User: The target is protein E6 from human papillomavirus 4: MADGRPATLDDFCRRFDISFFDLRLTCIFCSHTVDLADLALFYLKKLSLVFRGNCYYACCSECLRLSALFEQENYFQCSIKAVHLEEIAQKKIKEICIRCICCLRLLDIVEKLDLLYSDETCYLIRGLWRGYCRNCIRKQ

The starting binder is a nanobody: QLQLVESGGGLVQAGGSLRLSCTASGSSMFMGWFRQGPGKEREFVAYIALLNGRTYYADSVKGRFTISRDNAKNTLYLQMNSLKSEDTAVYYCAADRGLTSPEEVWGKGTRVTVSS

This is the structural model for those sequences.
Amino acid sequence: MADGRPATLDDFCRRFDISFFDLRLTCIFCSHTVDLADLALFYLKKLSLVFRGNCYYACCSECLRLSALFEQENYFQCSIKAVHLEEIAQKKIKEICIRCICCLRLLDIVEKLDLLYSDETCYLIRGLWRGYCRNCIRKQ
Amino acid sequence: QLQLVESGGGLVQAGGSLRLSCTASGSSMFMGWFRQGPGKEREFVAYIALLNGRTYYADSVKGRFTISRDNAKNTLYLQMNSLKSEDTAVYYCAADRGLTSPEEVWGKGTRVTVSS
């Protein structure tokens, strides 16, 4: 990766010797300060910080949901039933990265297996697979 | 599969203007321009978030450079006005894969030379 800059909040905190609770990061989309709850979600979702203009940016949960919708609306490629995913991707399900189509959370192995065994649909968006996580599955 | 092709570089006199173009053959969430001057590290120039069109600029180019995008042509522009010899560099178009990956995709660059 170019420049060796921290990409995650964990690495950022470690590199700059800053407590997570002292973080003051703005949202790349709305420019408001991302509150602690949204920073915690950013960390848990393993999202990447954006470094531009000598500043690091995160993303609030509302803008993250809007960006997920934007990607779905503009960059949707196809959908398949999850039972076909391993054959198409040529990988075992545990090796396939799947994020939630609504909130971009990384699906864990139990969620991925639920997709396979519950006849759920997966979506290819911007070259990456999406599916509903357990928190979003019933909000269709 | 995202590929970026820059154009519009050249020789220009100090105080002049030049417009760079970058055509993308794929999708991204962010696009921008970086530059590398002789003997210098690559530095950020300008950046646009595609979700809402929000733009960011390096302090050294604020007020002189304008980034914009034509969504119909999938083309990113950098309008460079009031050029200085310090702006001499190879300019690279870049696109971020977004918040879900730290990966960046880069063009091959286009040379801008500002003569005094």

Where do they meet?

Advisor: Every structure and effect here is predicted, with no input from binding measurements. Numbering runs sequentially along each chain, without an antibody scheme.

The binder's first two variable loops, CDR1 and CDR2, cover a largely hydrophobic patch around target Ile28, Phe29, Leu66 and Phe70. Its CDR3 reaches target Ser48, Arg99 and Arg126 and forms salt bridges with target Arg52.

User: Would the binder lose grip with p.Ser28Tyr?

Advisor: No, its predicted grip stays about the same. This CDR1 position hydrogen-bonds to target Tyr75 through its backbone with either side chain, which may explain the tolerance. The starting design remains the current lead.

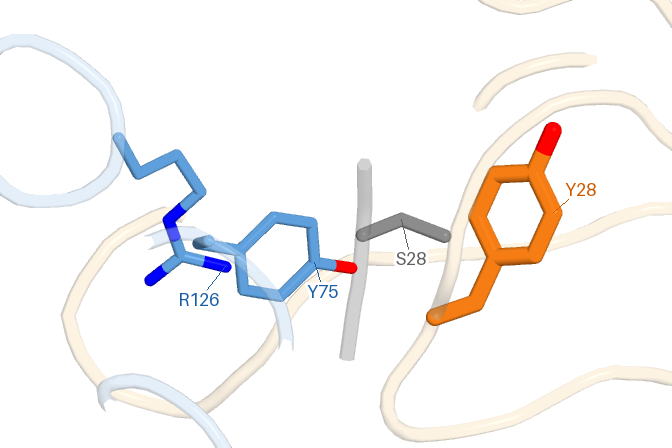
Binder p.Ser28Tyr, with the old side chain gray, the new one orange, and target Tyr75 and Arg126 blue. Dashes in these pictures mark polar contacts in a single prediction; the text follows the consensus of the predictions, so the two can differ.

User: Does p.Leu51Met improve or worsen binding?

Advisor: It improves predicted binding and becomes the current lead. Both CDR2 side chains lie against target Phe29, Leu66, Ser67 and Phe70, but flexible, unbranched methionine may fit that surface better.

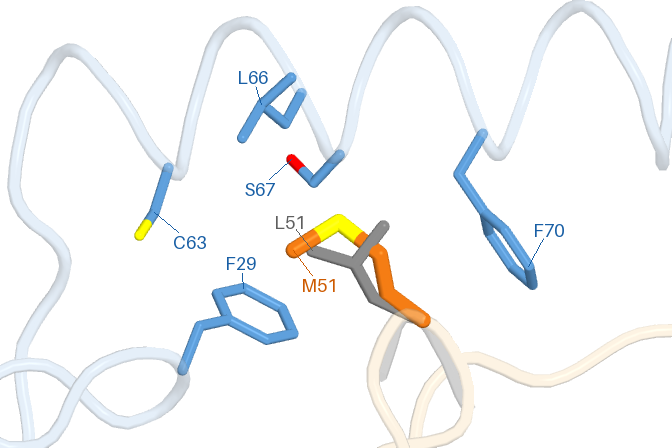
Binder p.Leu51Met with target Phe29, Leu66, Ser67 and Phe70.

User: How would binding shift with p.Met51Ile?

Advisor: It is predicted to weaken greatly, so Met51 stays. No reliable bound arrangement emerges for comparing contacts. Isoleucine branches next to the backbone, unlike leucine and methionine, and may fit poorly here.

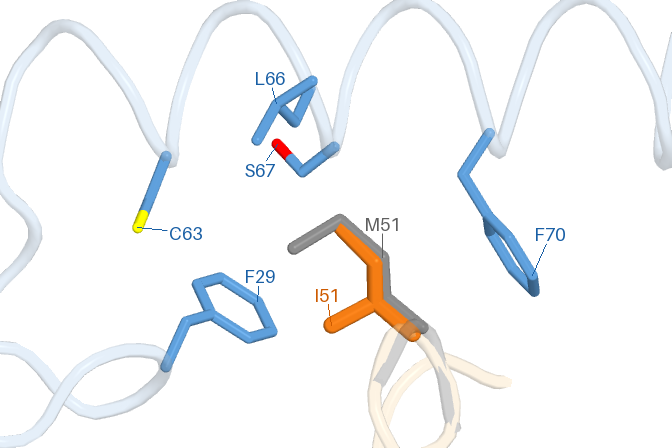
Binder p.Met51Ile with target Phe29, Leu66, Ser67 and Phe70.

User: Is p.Thr100Tyr with p.Pro102Gln a gain or a loss?

Advisor: Seemingly a wash in the predictions, so neither is kept. In CDR3, Tyr100 retains threonine's contact with target Arg99, reaches target Leu47, Leu104 and Leu128, and hydrogen-bonds to target Glu71 and Arg130. Binder Gln102 stays against target Ser48 and bonds to the neighboring Leu49 backbone. Extra contacts need not mean a better design.

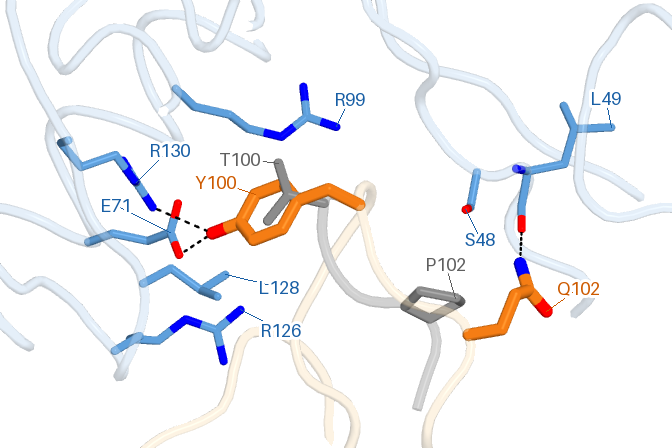
Binder p.Thr100Tyr and p.Pro102Gln with target Ser48, Leu49, Glu71, Arg99 and Arg130.

User: Would the p.Tyr47Asp variant lose grip?

Advisor: No, its grip is expected to tighten, and it becomes the current lead. At the base of CDR2, tyrosine touches target Val50 and hydrogen-bonds to target Arg52. Aspartate forms a salt bridge with that arginine, and this pairing plausibly outweighs the loss of binder Glu104's bridge to it.

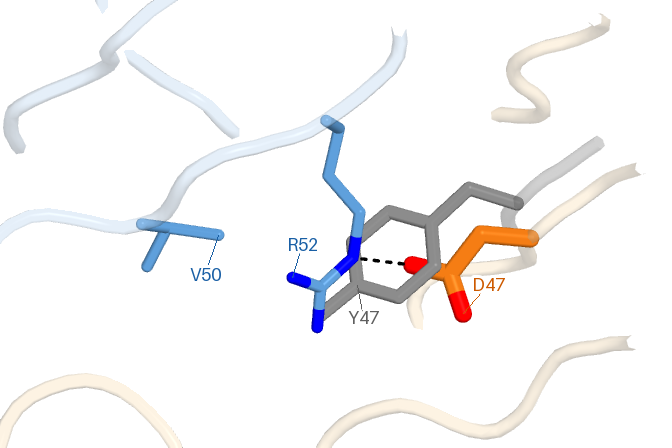
Binder p.Tyr47Asp with target Val50 and Arg52.

User: Can you tell me whether p.Phe30Tyr improves or worsens binding to the target?

Advisor: It worsens it, as modelled, so Phe30 stays. The CDR1 ring keeps target Ile28, Phe29 and Val50 and adds Arg52, but binder Tyr56 loses its hydrogen bond to the target Ile28 backbone. The added hydroxyl may disturb its neighbors.

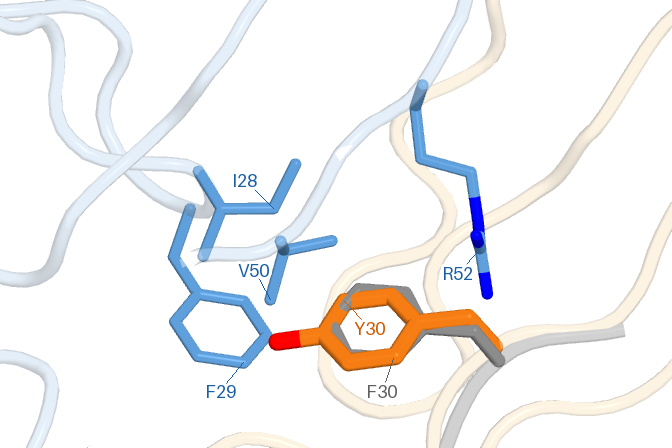
Binder p.Phe30Tyr with target Ile28, Phe29, Val50 and Arg52.

User: How would binding respond to p.Ser28Trp?

Advisor: It is predicted to hardly shift, and serine stays. The backbone bond to target Tyr75 persists, while the large ring finds no packing partner on the target.

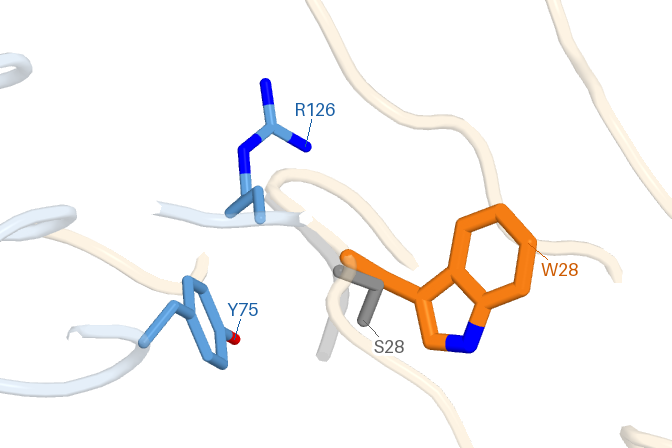
Binder p.Ser28Trp with target Tyr75 and Arg126.

User: Is p.Ala49Ile a gain or a loss, in your view?

Advisor: Neither, by prediction, so it is not carried forward. The larger CDR2 side chain adds target Ile28 to alanine's contact with Phe29. Losses elsewhere, including binder Leu50 against target Phe70, may offset that.

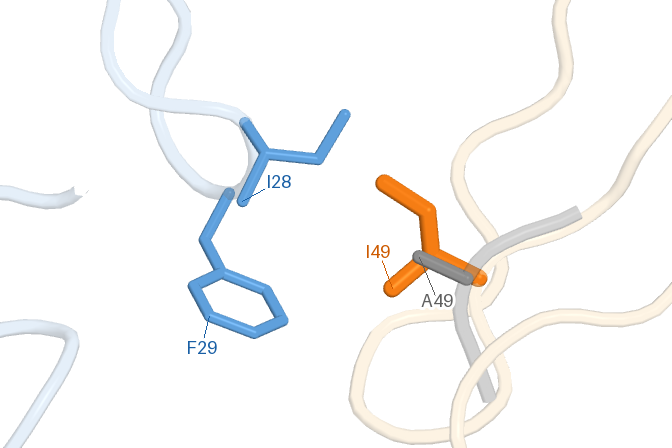
Binder p.Ala49Ile with target Ile28 and Phe29.

User: Would p.Arg54Asn loosen the binder's grip?

Advisor: Yes, its computed grip loosens, and Arg54 stays. This CDR2 arginine rests against target Phe29 and Ser31 and hydrogen-bonds to the serine. Asparagine bonds only to the target Phe29 backbone, probably lacking the reach to replace those contacts.

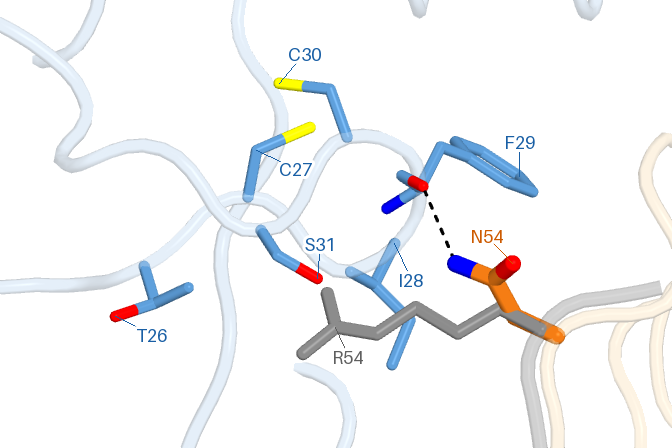
Binder p.Arg54Asn with target Phe29, Cys30 and Ser31.

User: Does p.Ser27Tyr improve or worsen binding?

Advisor: It worsens predicted binding and is dropped. In CDR1, tyrosine keeps serine's contacts with target Tyr75 and Arg126 and adds Gln77. Binder Leu50 and Tyr56 lose some packing, but they also do in neutral variants, so the cause is unclear.

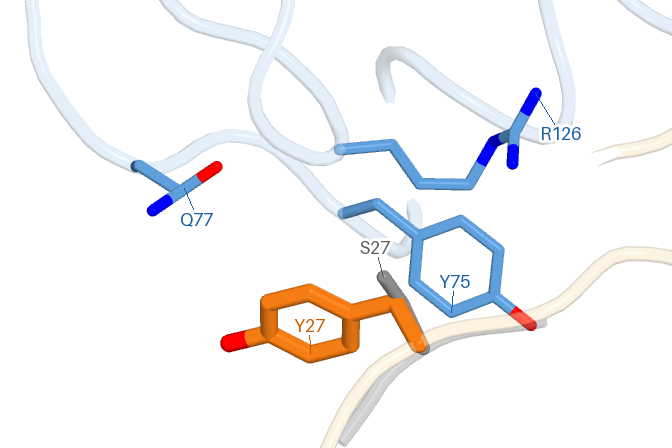
Binder p.Ser27Tyr with target Tyr75, Gln77 and Arg126.

User: How would binding shift if the binder took on p.Asn52Ile and p.Arg54Val?

Advisor: It is expected to weaken sharply, so both are discarded. Binder Ile52 only grazes target Phe29, losing asparagine's bond to its backbone, and binder Val54 gives up target Phe29 and Ser31 without finding a steady partner. This edge seems to need hydrogen-bond donors, though the two effects cannot be separated.

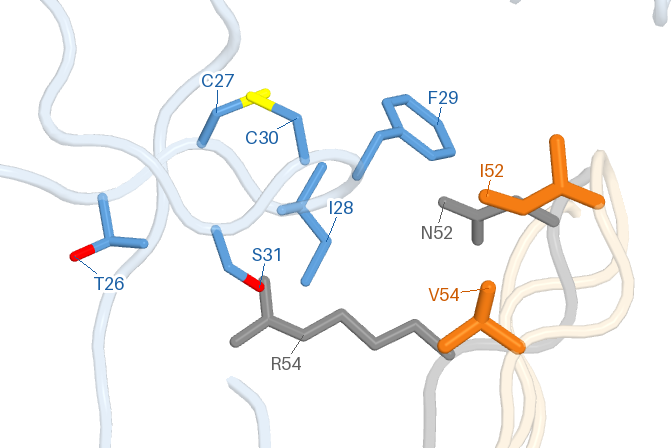
Binder p.Asn52Ile and p.Arg54Val with target Phe29, Cys30 and Ser31.

User: Does p.Arg97Tyr count as a gain or a loss?

Advisor: A predicted wash, leaving the current lead unchanged. The CDR3 arginine hydrogen-bonds with target Arg126 but puts like charges close together. Tyrosine trades both features for packing against target Glu71, Tyr75 and Arg126, perhaps an even exchange.

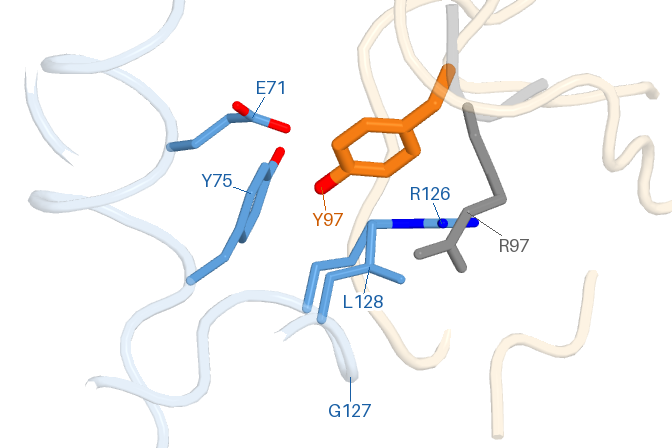
Binder p.Arg97Tyr with target Glu71, Tyr75 and Arg126.

User: If the p.Arg97Gln variant were made, would it lose grip?

Advisor: No, its modelled grip is much the same, and it is not adopted. Glutamine keeps hydrogen bonding and packing with target Arg126, so removing the charge alone appears insufficient to help.

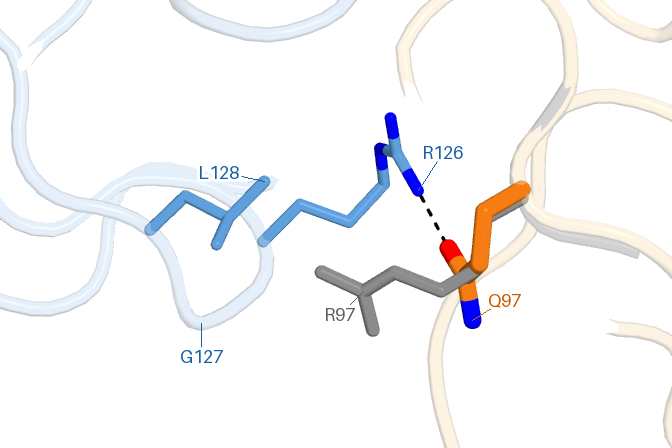
Binder p.Arg97Gln with target Arg126, Gly127 and Leu128.

User: Do p.Met29Asp and p.Arg97Leu together improve or worsen binding?

Advisor: They worsen it in the predictions, and neither is kept. In CDR1, Met29 lies against target Phe70, Glu71 and Arg126. Aspartate forms a salt bridge with that arginine but loses the packing and sits near the negative glutamate. Binder Leu97 keeps only its backbone bond to target Arg126. Since position 97 tolerates other changes, aspartate is the likelier cause, though no variant isolates it.

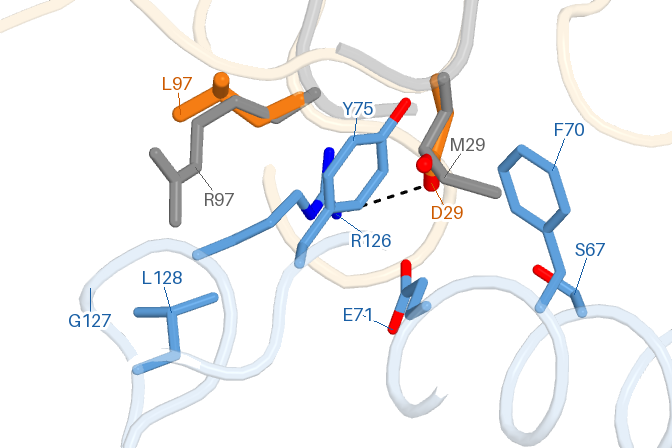
Binder p.Met29Asp and p.Arg97Leu with target Phe70, Glu71 and Arg126.

User: How would p.Pro102His shift binding?

Advisor: Little change is predicted, and proline stays. It only brushes target Ala7 and Ser48, whereas histidine rests against that serine and hydrogen-bonds to it. The new bond may merely replace one with water.

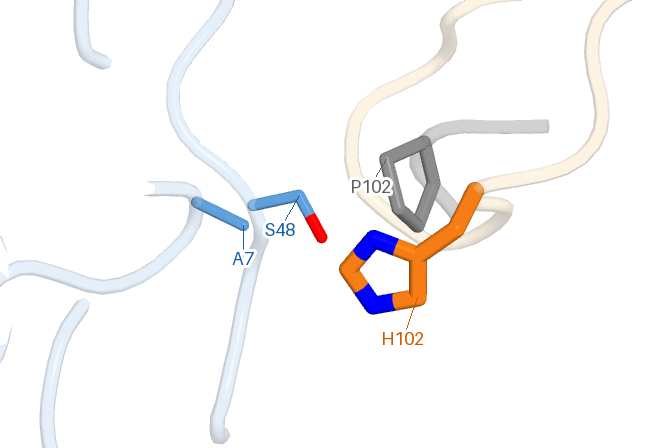
Binder p.Pro102His with target Ala7 and Ser48.

User: Is the p.Asn52Tyr variant a gain or a loss?

Advisor: A loss, as computed, so Asn52 stays. Tyrosine lies against target Phe29 but gives up the hydrogen bond to its backbone, suggesting that a small polar group suits this spot better than bulk.

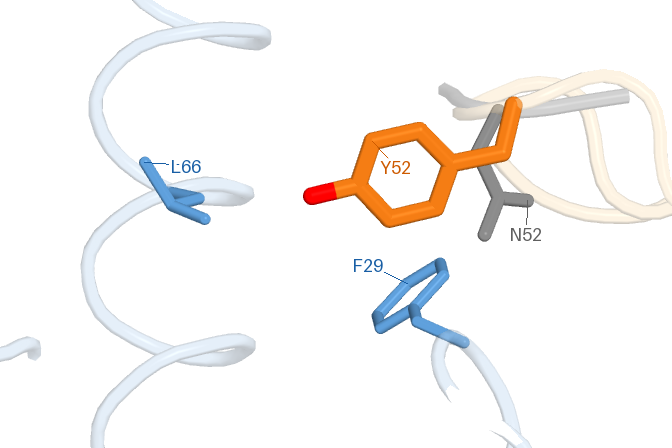
Binder p.Asn52Tyr with target Phe29 and Leu66.

User: Would the binder lose grip with p.Arg97Gly and p.Thr100Leu?

Advisor: No, its predicted grip tightens, and both join the current lead. Binder Gly97 keeps its backbone bond to target Arg126 without the like-charged side chain. Binder Leu100 loses threonine's hydrogen bond to that arginine but extends its packing from target Arg99 to Leu104 and Leu128. Less repulsion and more hydrophobic burial may both contribute, but neither mutation appears alone.

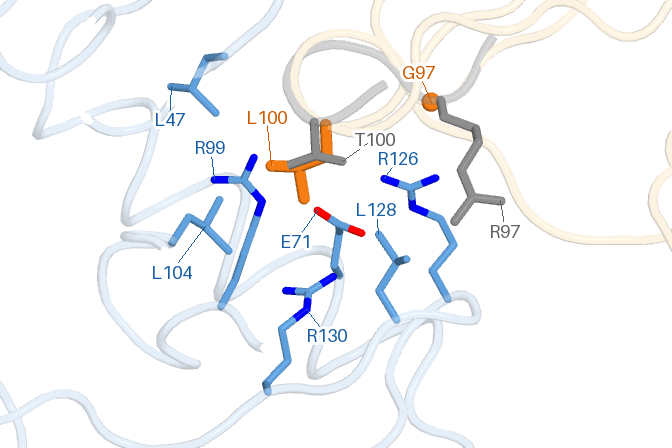
Binder p.Arg97Gly and p.Thr100Leu with target Arg99, Leu104, Arg126 and Leu128.

User: Does p.Ser28Ile improve or worsen binding?

Advisor: It is predicted to worsen it, so serine stays. The backbone bond to target Tyr75 survives, but binder Leu100 loses target Leu128. Since tyrosine and tryptophan are tolerated, branching next to the backbone seems a likelier problem than size.

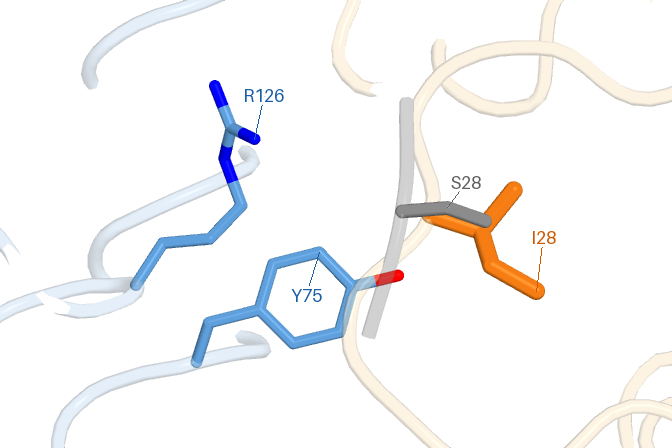
Binder p.Ser28Ile with target Tyr75 and Arg126.

User: How would binding change with p.Leu50Gly?

Advisor: It is expected to weaken greatly, so Leu50 stays. This CDR2 leucine leans on target Phe70, which glycine scarcely reaches, and binder Ser27 and Met29 lose packing too. The Phe70 contact also disappears in some neutral variants, so glycine may additionally destabilize the loop's shape.

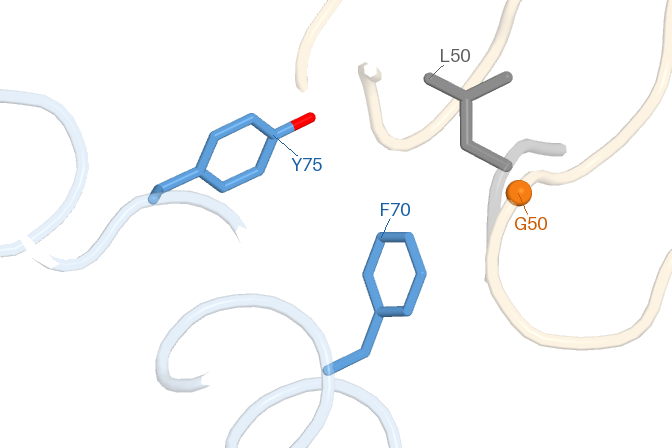
Binder p.Leu50Gly with target Phe70 and Tyr75.

User: Which design is best overall?

Advisor: The one carrying p.Tyr47Asp, p.Leu51Met, p.Arg97Gly and p.Thr100Leu is predicted to bind far better than the start, with a confidently modelled interface.

Its sequence is: QLQLVESGGGLVQAGGSLRLSCTASGSSMFMGWFRQGPGKEREFVADIALMNGRTYYADSVKGRFTISRDNAKNTLYLQMNSLKSEDTAVYYCAADGGLLSPEEVWGKGTRVTVSS

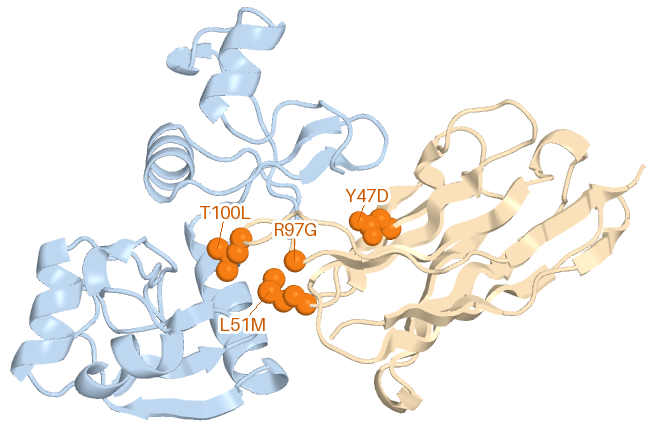
The whole final complex, with the target pale blue, the binder pale orange and the mutated side chains as orange spheres.

User: What does this target want from a binder?

Advisor: The predictions favor hydrophobic cover for target Ile28, Phe29, Leu66 and Phe70, supplied by binder Met29, Phe30, Leu50 and a flexible Met51. Beside it, they favor hydrogen-bond donors, with binder Asn52 and Tyr56 meeting the target backbone and a long Arg54 reaching target Ser31.

Target Arg52 suits the acidic binder residues Asp47 and Asp96. In CDR3, Leu99 provides packing and backbone pairing with target Ser48, and the favored combination is Gly97 beside target Arg126 with Leu100 against target Leu104 and Leu128.

On the binder, the predictions argue against isoleucine at 28 or 51, tyrosine at 27, 30 or 52, glycine at 50 and asparagine at 54. They also disfavor making 52 and 54 both hydrophobic, or pairing Asp29 with Leu97.